Editing a minibinder against a hemerythrin-like protein

The surface covered by this binder was a helical face of a hemerythrin-like domain-containing protein from Zhouia amylolytica, where aromatic and aliphatic side chains lay among charged and polar ones. The binder was a helical miniprotein of 63 residues. All structures and binding outcomes here were computed predictions, with no experimental support.

Target sequence: MVLYSNPKYLEWKGVEEMHHDATRWMSELQFLENEHRFLEDLLGTYFLKLSSEKYYDEGKSIAQELSVIGDQIKPYIDEVRSHNNELEVLIDGVDQPFEEKEVKATHRMLQDKIVHFISQFNELKLKLYVVVQEIMKESKAKHLLK

Starting binder sequence: SADRRLRRSAIQAARALAEDPDLDDEDREELREKVRAVEDEDDFDPSALIALVALIIYLLANR

In silico complex, binder last:
Amino acid sequence: MVLYSNPKYLEWKGVEEMHHDATRWMSELQFLENEHRFLEDLLGTYFLKLSSEKYYDEGKSIAQELSVIGDQIKPYIDEVRSHNNELEVLIDGVDQPFEEKEVKATHRMLQDKIVHFISQFNELKLKLYVVVQEIMKESKAKHLLK
Amino acid sequence: SADRRLRRSAIQAARALAEDPDLDDEDREELREKVRAVEDEDDFDPSALIALVALIIYLLANR
């Protein structure tokens, strides 16, 4: 008999892996929360340069997106925390087949949402980092040409 | 002020980045050194803050 045909065995294997994923997502989201705070302060520091004609369209787009994406971080942290709490109950608890099926469906949905969100965040921060790096290079070159 | 807020958030970001197990030891040490250069809120060299910010941006862009 194949071990993977036993639903209880397969579900326990999946629950521990899902708990590992949820723990990793929590760490990644908390890191993004710190990055978001840094990006907001960076934007504020370079706002005048980002509002210049050269950077106006890109700077405006980044500022709007950063505000919207930042509002999503805490709700995702709350969703992952709630999901992780349910996983911990299943790891410690007695056989709960209905809850295990529901938790797997939730996990797949969260995985898709979190992966997509992190990708969106990373795209935005690269846009800002590139522009700020260019502004910093311009300041450095101006200093050297004095 | 904006510079003091950026300093605080840059230090927080740098300390979080320094805890990344995938960061090599040389980059981690450089990051911590640059944090130390700006730790005094009332007496830090503005160029040290720029250097810290540039390092954070470089490291985060290559994650």

One stretch of the target supplied Phe31, Glu35, Arg37, Phe38, Asp41, Leu42 and Thr45, and another supplied Lys125, Tyr129, Val132, Gln133 and Met136. Helix 1 of the binder ran along the first stretch, while helix 3 reached both. Each variant was made from the best design so far and compared with it, beginning with the starting design.

A13P, in helix 1, lowered predicted affinity. The binder's Ala13 had rested against target Phe38, and the proline variant could not be placed on the target with confidence. Proline lacks the backbone amide hydrogen that a helix uses for hydrogen bonding, so it may have distorted this segment.

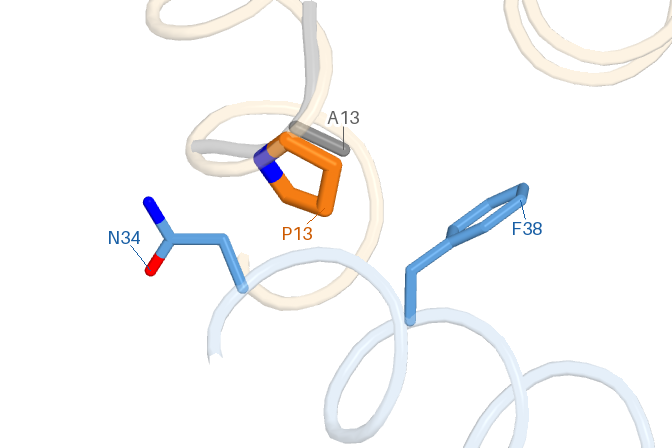
A13P is laid onto the earlier pose near target Asn34 and Phe38, with the old side chain gray, the new one orange and target residues blue. Throughout, dashed lines are the polar contacts of just the one model drawn; some don't hold up in repeat predictions, and the text doesn't count them.

A16G, a turn farther along, left predicted binding about the same. The methyl group of binder Ala16 had touched target Phe31. The glycine variant gave no reliable pose to inspect, but the outcome suggested that this methyl contributed little. Alanine stayed.

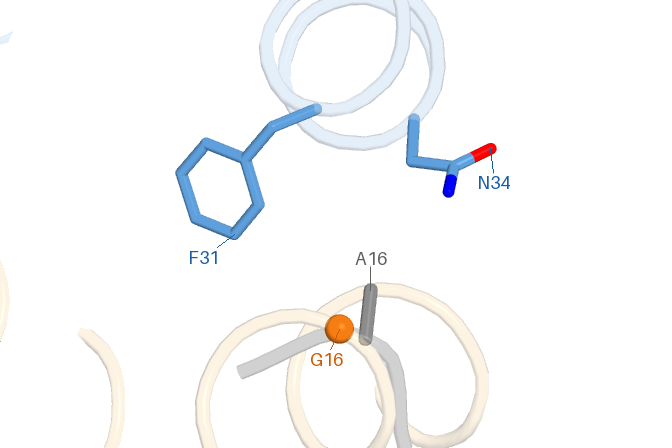
A16G is shown beside target Phe31 and Asn34.

L6G, early in helix 1, made a poorer predicted binder. The binder's Leu6 had nestled among target Phe38, Asp41, Leu42 and Thr45, whereas the variant's placement was uncertain. Glycine has no side chain to fill that space and also favors helices less, and either effect could have accounted for the loss.

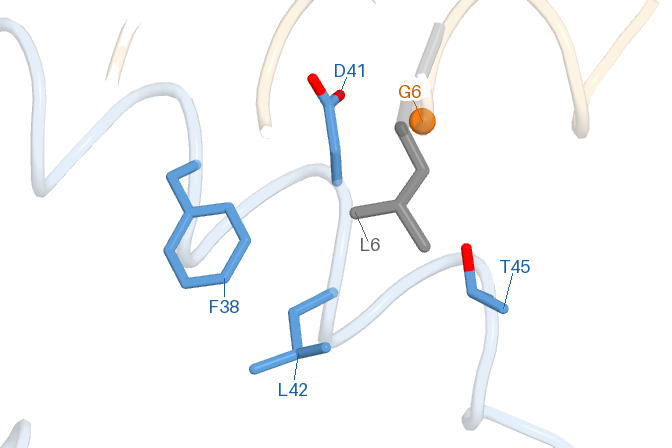
L6G is laid onto the earlier pose among target Phe38, Asp41, Leu42 and Thr45.

R63S, at the binder's C-terminal end, was a predicted loss. Arg63 had leaned on target Phe31 while sitting near the like charge of target Lys125. Serine would remove that repulsion, yet the variant had no dependable pose. Perhaps the long side chain's contact had been worth more than its charge cost.

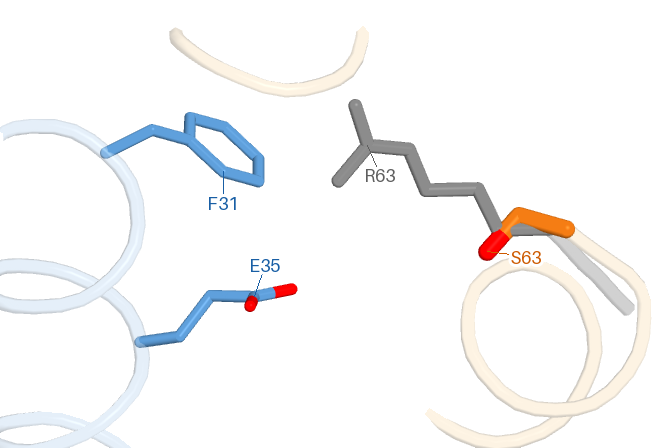
R63S appears with target Phe31 and Glu35.

With A16L, the design was predicted to bind more weakly. Leucine offered more nonpolar surface than alanine to target Phe31, but no trustworthy arrangement of the complex emerged. Since glycine had been tolerated here, the position probably had little room for added bulk.

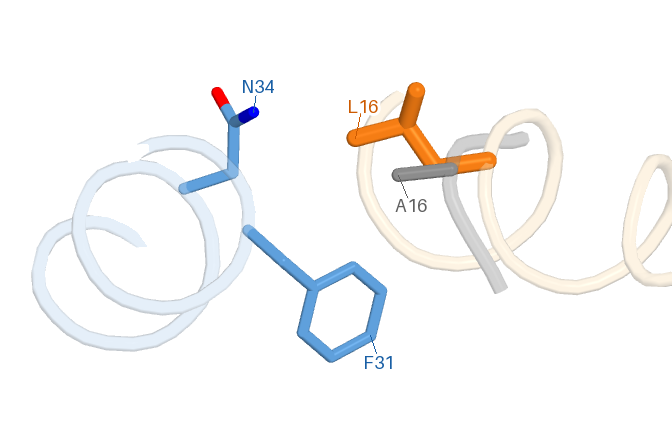
A16L is drawn next to target Phe31 and Asn34.

A10W, in the middle of helix 1, reduced predicted affinity. Binder Ala10 had sat against target Phe38, and the variant's binding mode was unresolved. Alanine lets helices approach closely, and a large indole ring may have held them apart.

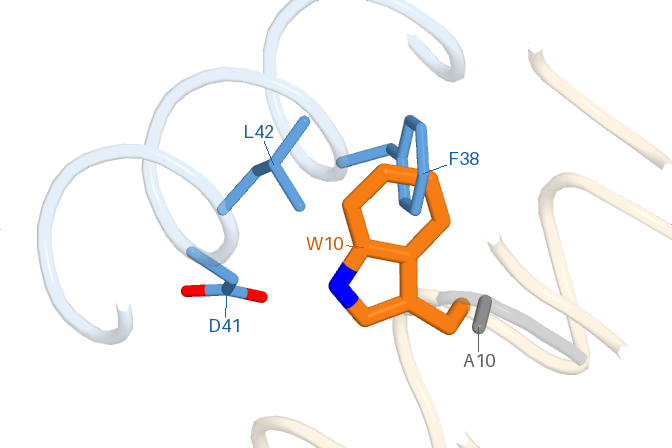
A10W is overlaid on the earlier pose beside target Phe38, Asp41 and Leu42.

I50E, in helix 3, brought a large predicted gain. Binder Ile50 had only grazed target Met136, whereas Glu50 lay against it. Glutamate can make nonpolar contact through its methylene groups while keeping its charge in water, and target Lys140 may have offered a favorable charge nearby, although no salt bridge was seen. The contacts alone did not explain so large an effect. This variant became the best design so far.

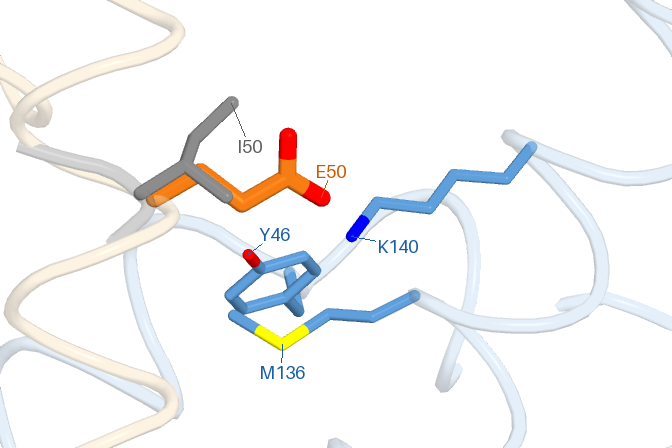
I50E is shown with target Tyr46, Met136 and Lys140.

E50L, made on that new background, gave a poorer predicted binder. Leu50 merely brushed target Tyr46 and Met136, giving up glutamate's closer contact with the methionine, although binder Arg5 gained contact with target Asp41. Both isoleucine and leucine fell short of glutamate, which suggested a preference for a polar or acidic side chain. Glu50 was kept.

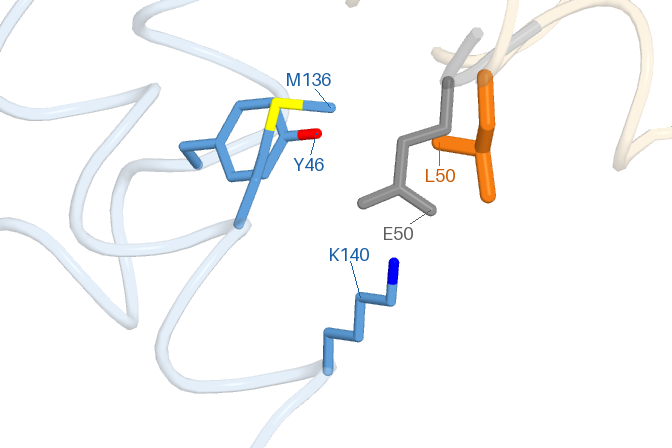
E50L is shown with target Tyr46, Met136 and Lys140.

L6Y sharply lowered predicted affinity. In place of leucine's fit among target Phe38, Asp41, Leu42 and Thr45, there was no convincing pose. Taken with the glycine result, this pointed to a space suited to a medium aliphatic side chain, which glycine would leave empty and tyrosine would overfill.

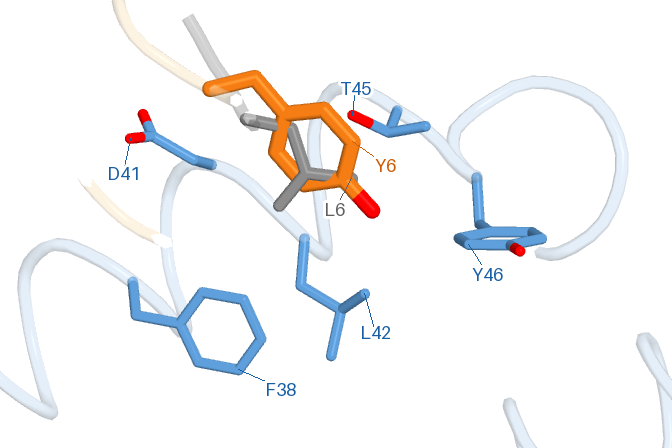
L6Y appears among target Phe38, Asp41, Leu42, Thr45 and Tyr46.

The I57M variant, edited in helix 3, was predicted to bind far more tightly. Binder Ile57 had contacted target Phe38, Leu42, Tyr129, Val132 and Gln133. Met57 kept all but Gln133, and binder Leu60 gained a backbone hydrogen bond with target Lys125. Unbranched, flexible methionine may have fitted this largely hydrophobic patch better and let the helix settle. The edit was carried forward with I50E.

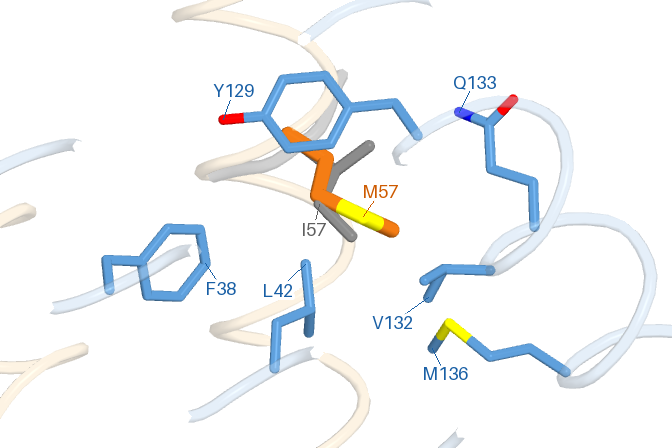
I57M is drawn with target Phe38, Leu42, Tyr129, Val132, Gln133 and Met136.

L60T, near the end of helix 3, raised predicted affinity. Binder Leu60 had touched target Phe31, Glu35, Phe38 and Tyr129. The smaller Thr60 retained the Phe31 contact and the backbone bond with Lys125, and formed a hydrogen bond to Tyr129. Elsewhere, binder Gln12 gained a hydrogen bond to target Arg37, binder Arg63 exchanged its contact with target Phe31 for a backbone hydrogen bond with target Asn122, and binder Glu50 lost its contact with target Met136. The added polar bonds plausibly outweighed the lost packing. The best design so far now carried I50E+I57M+L60T.

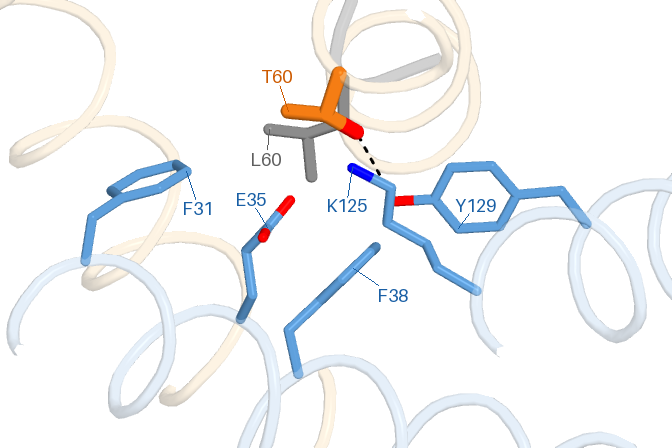
L60T is shown among target Phe31, Glu35, Phe38, Lys125 and Tyr129.

I56K, also in helix 3, caused a large predicted loss. Binder Ile56 had helped cover target Phe38, and the lysine variant could not be reliably positioned. The likely cost was taking a charged group out of water to put it in a nonpolar part of the interface.

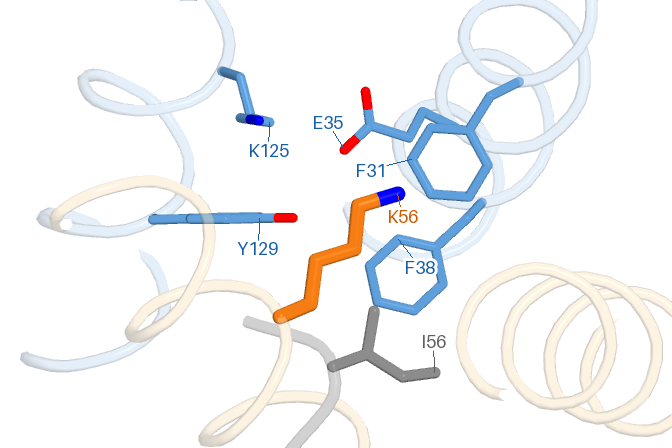
I56K is laid onto the earlier pose with target Phe31, Glu35, Phe38, Lys125 and Tyr129.

M57R produced a far poorer predicted binder. In the best design so far, Met57 lay against target Phe38, Leu42, Tyr129 and Val132 and also reached Gln133. With arginine, the pose was uncertain. Arginine is long and flexible like methionine, so its bulky, charged tip was the probable mismatch.

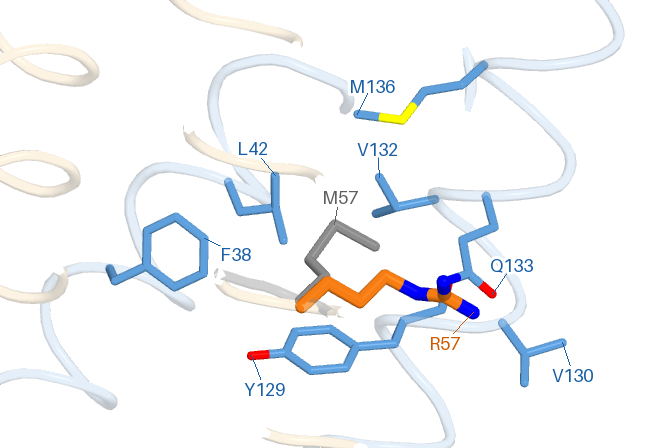
M57R is overlaid on the earlier pose with target Phe38, Leu42, Tyr129, Val130, Val132, Gln133 and Met136.

V53I, in helix 3, made no appreciable difference to predicted affinity. Binder Val53 had contacted target Phe38, and Ile53 extended to target Leu42 and Met136 as well. The position seemed to accept either branched side chain, with wider contact bringing no evident benefit. Valine was retained.

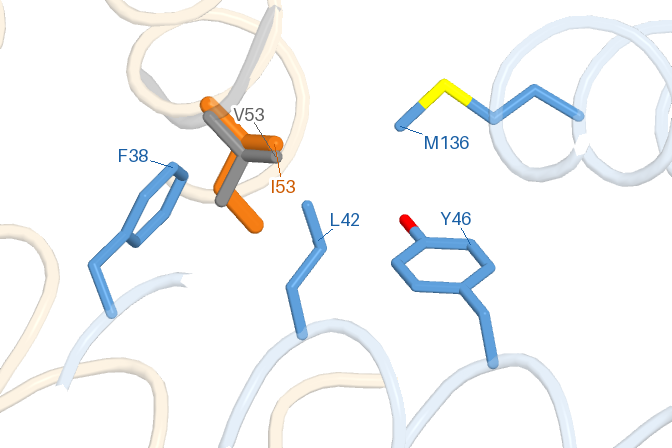
V53I appears beside target Phe38, Leu42, Tyr46 and Met136.

After D3I, near the start of helix 1, predicted binding was essentially unchanged. Both aspartate and isoleucine only skimmed target Thr45, as might be expected at the rim of an interface. Binder Glu50 gained a hydrogen bond to target Tyr46 and contact with target Met136, and binder Arg63 returned to target Phe31, while binder Gln12 lost its bond to target Arg37. The edit was not kept.

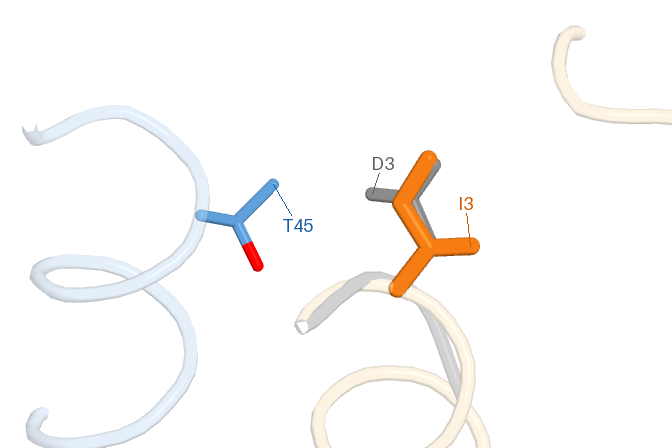
D3I is drawn near target Thr45.

L17M, late in helix 1, was predicted to weaken binding. Binder Leu17 had pressed against target Phe31, which Met17 scarcely reached. Binder Glu50, Val53 and Met57 all gained contact with target Met136, but the salt bridge from binder Arg5 to target Asp41 disappeared, as did the backbone hydrogen bonds linking binder Ala2 to target Thr45 and binder Thr60 to target Lys125. Leucine's branched shape may have helped seat the whole binder.

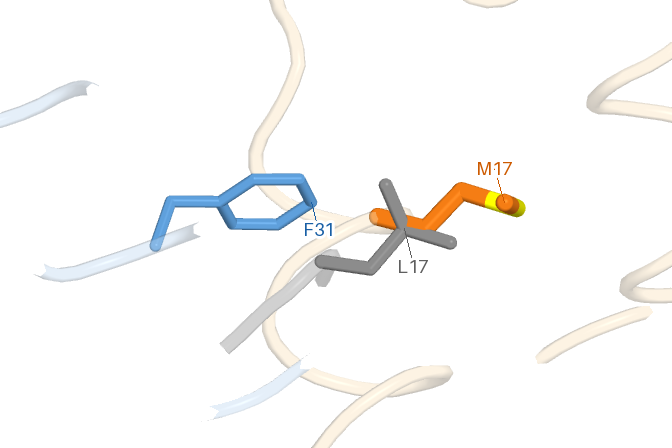
L17M is shown beside target Phe31.

R5Q, early in helix 1, gave a comparable predicted binder. Binder Arg5 had lain against target Asp41 and formed a salt bridge with it, whereas Gln5 made only glancing contact. Exposed salt bridges compete with water and often add little, which may have been the case here. Arginine remained.

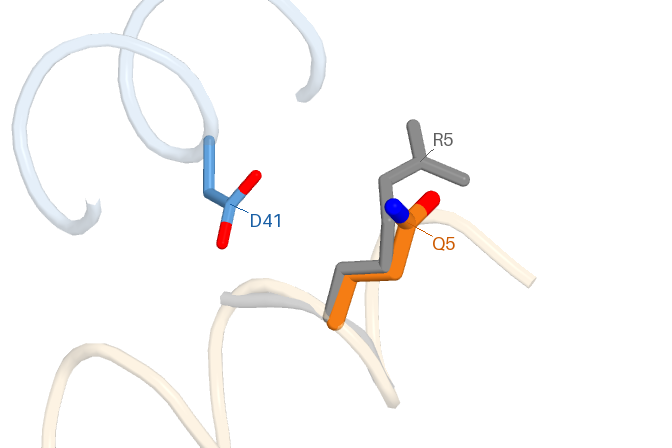
R5Q is shown next to target Asp41.

The best design overall was I50E+I57M+L60T, a far better predicted binder than the starting design, with a confidently modelled interface.

Final binder sequence: SADRRLRRSAIQAARALAEDPDLDDEDREELREKVRAVEDEDDFDPSALEALVALIMYLTANR

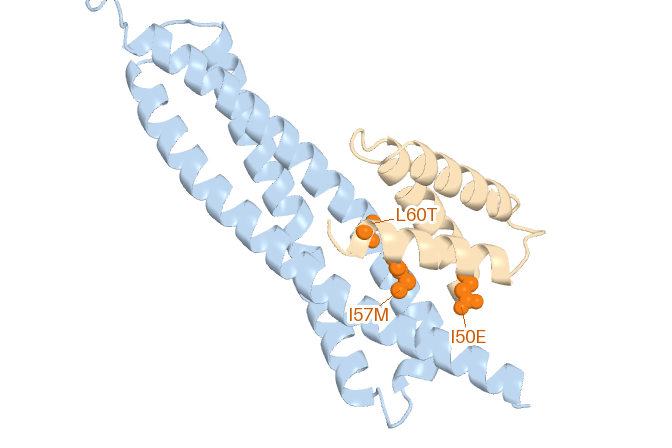
The whole final complex is shown with the target pale blue, the binder pale orange and the side chains changed by I50E+I57M+L60T as orange spheres.

The predictions favored a well-fitted nonpolar cover over target Phe38 and its neighbors. On the binder, this meant a medium aliphatic residue such as leucine at position 6, small helix-forming alanines at 10 and 13, valine or isoleucine at 53, a hydrophobic residue at 56, and flexible methionine at 57 reaching across to target Tyr129 and Val132. Against target Phe31, they favored a small residue at binder position 16 and leucine at 17.

Around that center, the predictions favored polar side chains on the binder: threonine at 60 to hydrogen bond with target Tyr129, arginine over serine at 63 in the starting design, and glutamate over aliphatic residues at 50, even though Glu50 made no close target contact in the final model. Binder positions 3 and 5 tolerated the edits tried. The changes to avoid, as modelled, were positive charge at 56 or 57, proline at 13, added bulk at 6, 10 or 16, removal of the side chain at 6, and methionine at 17.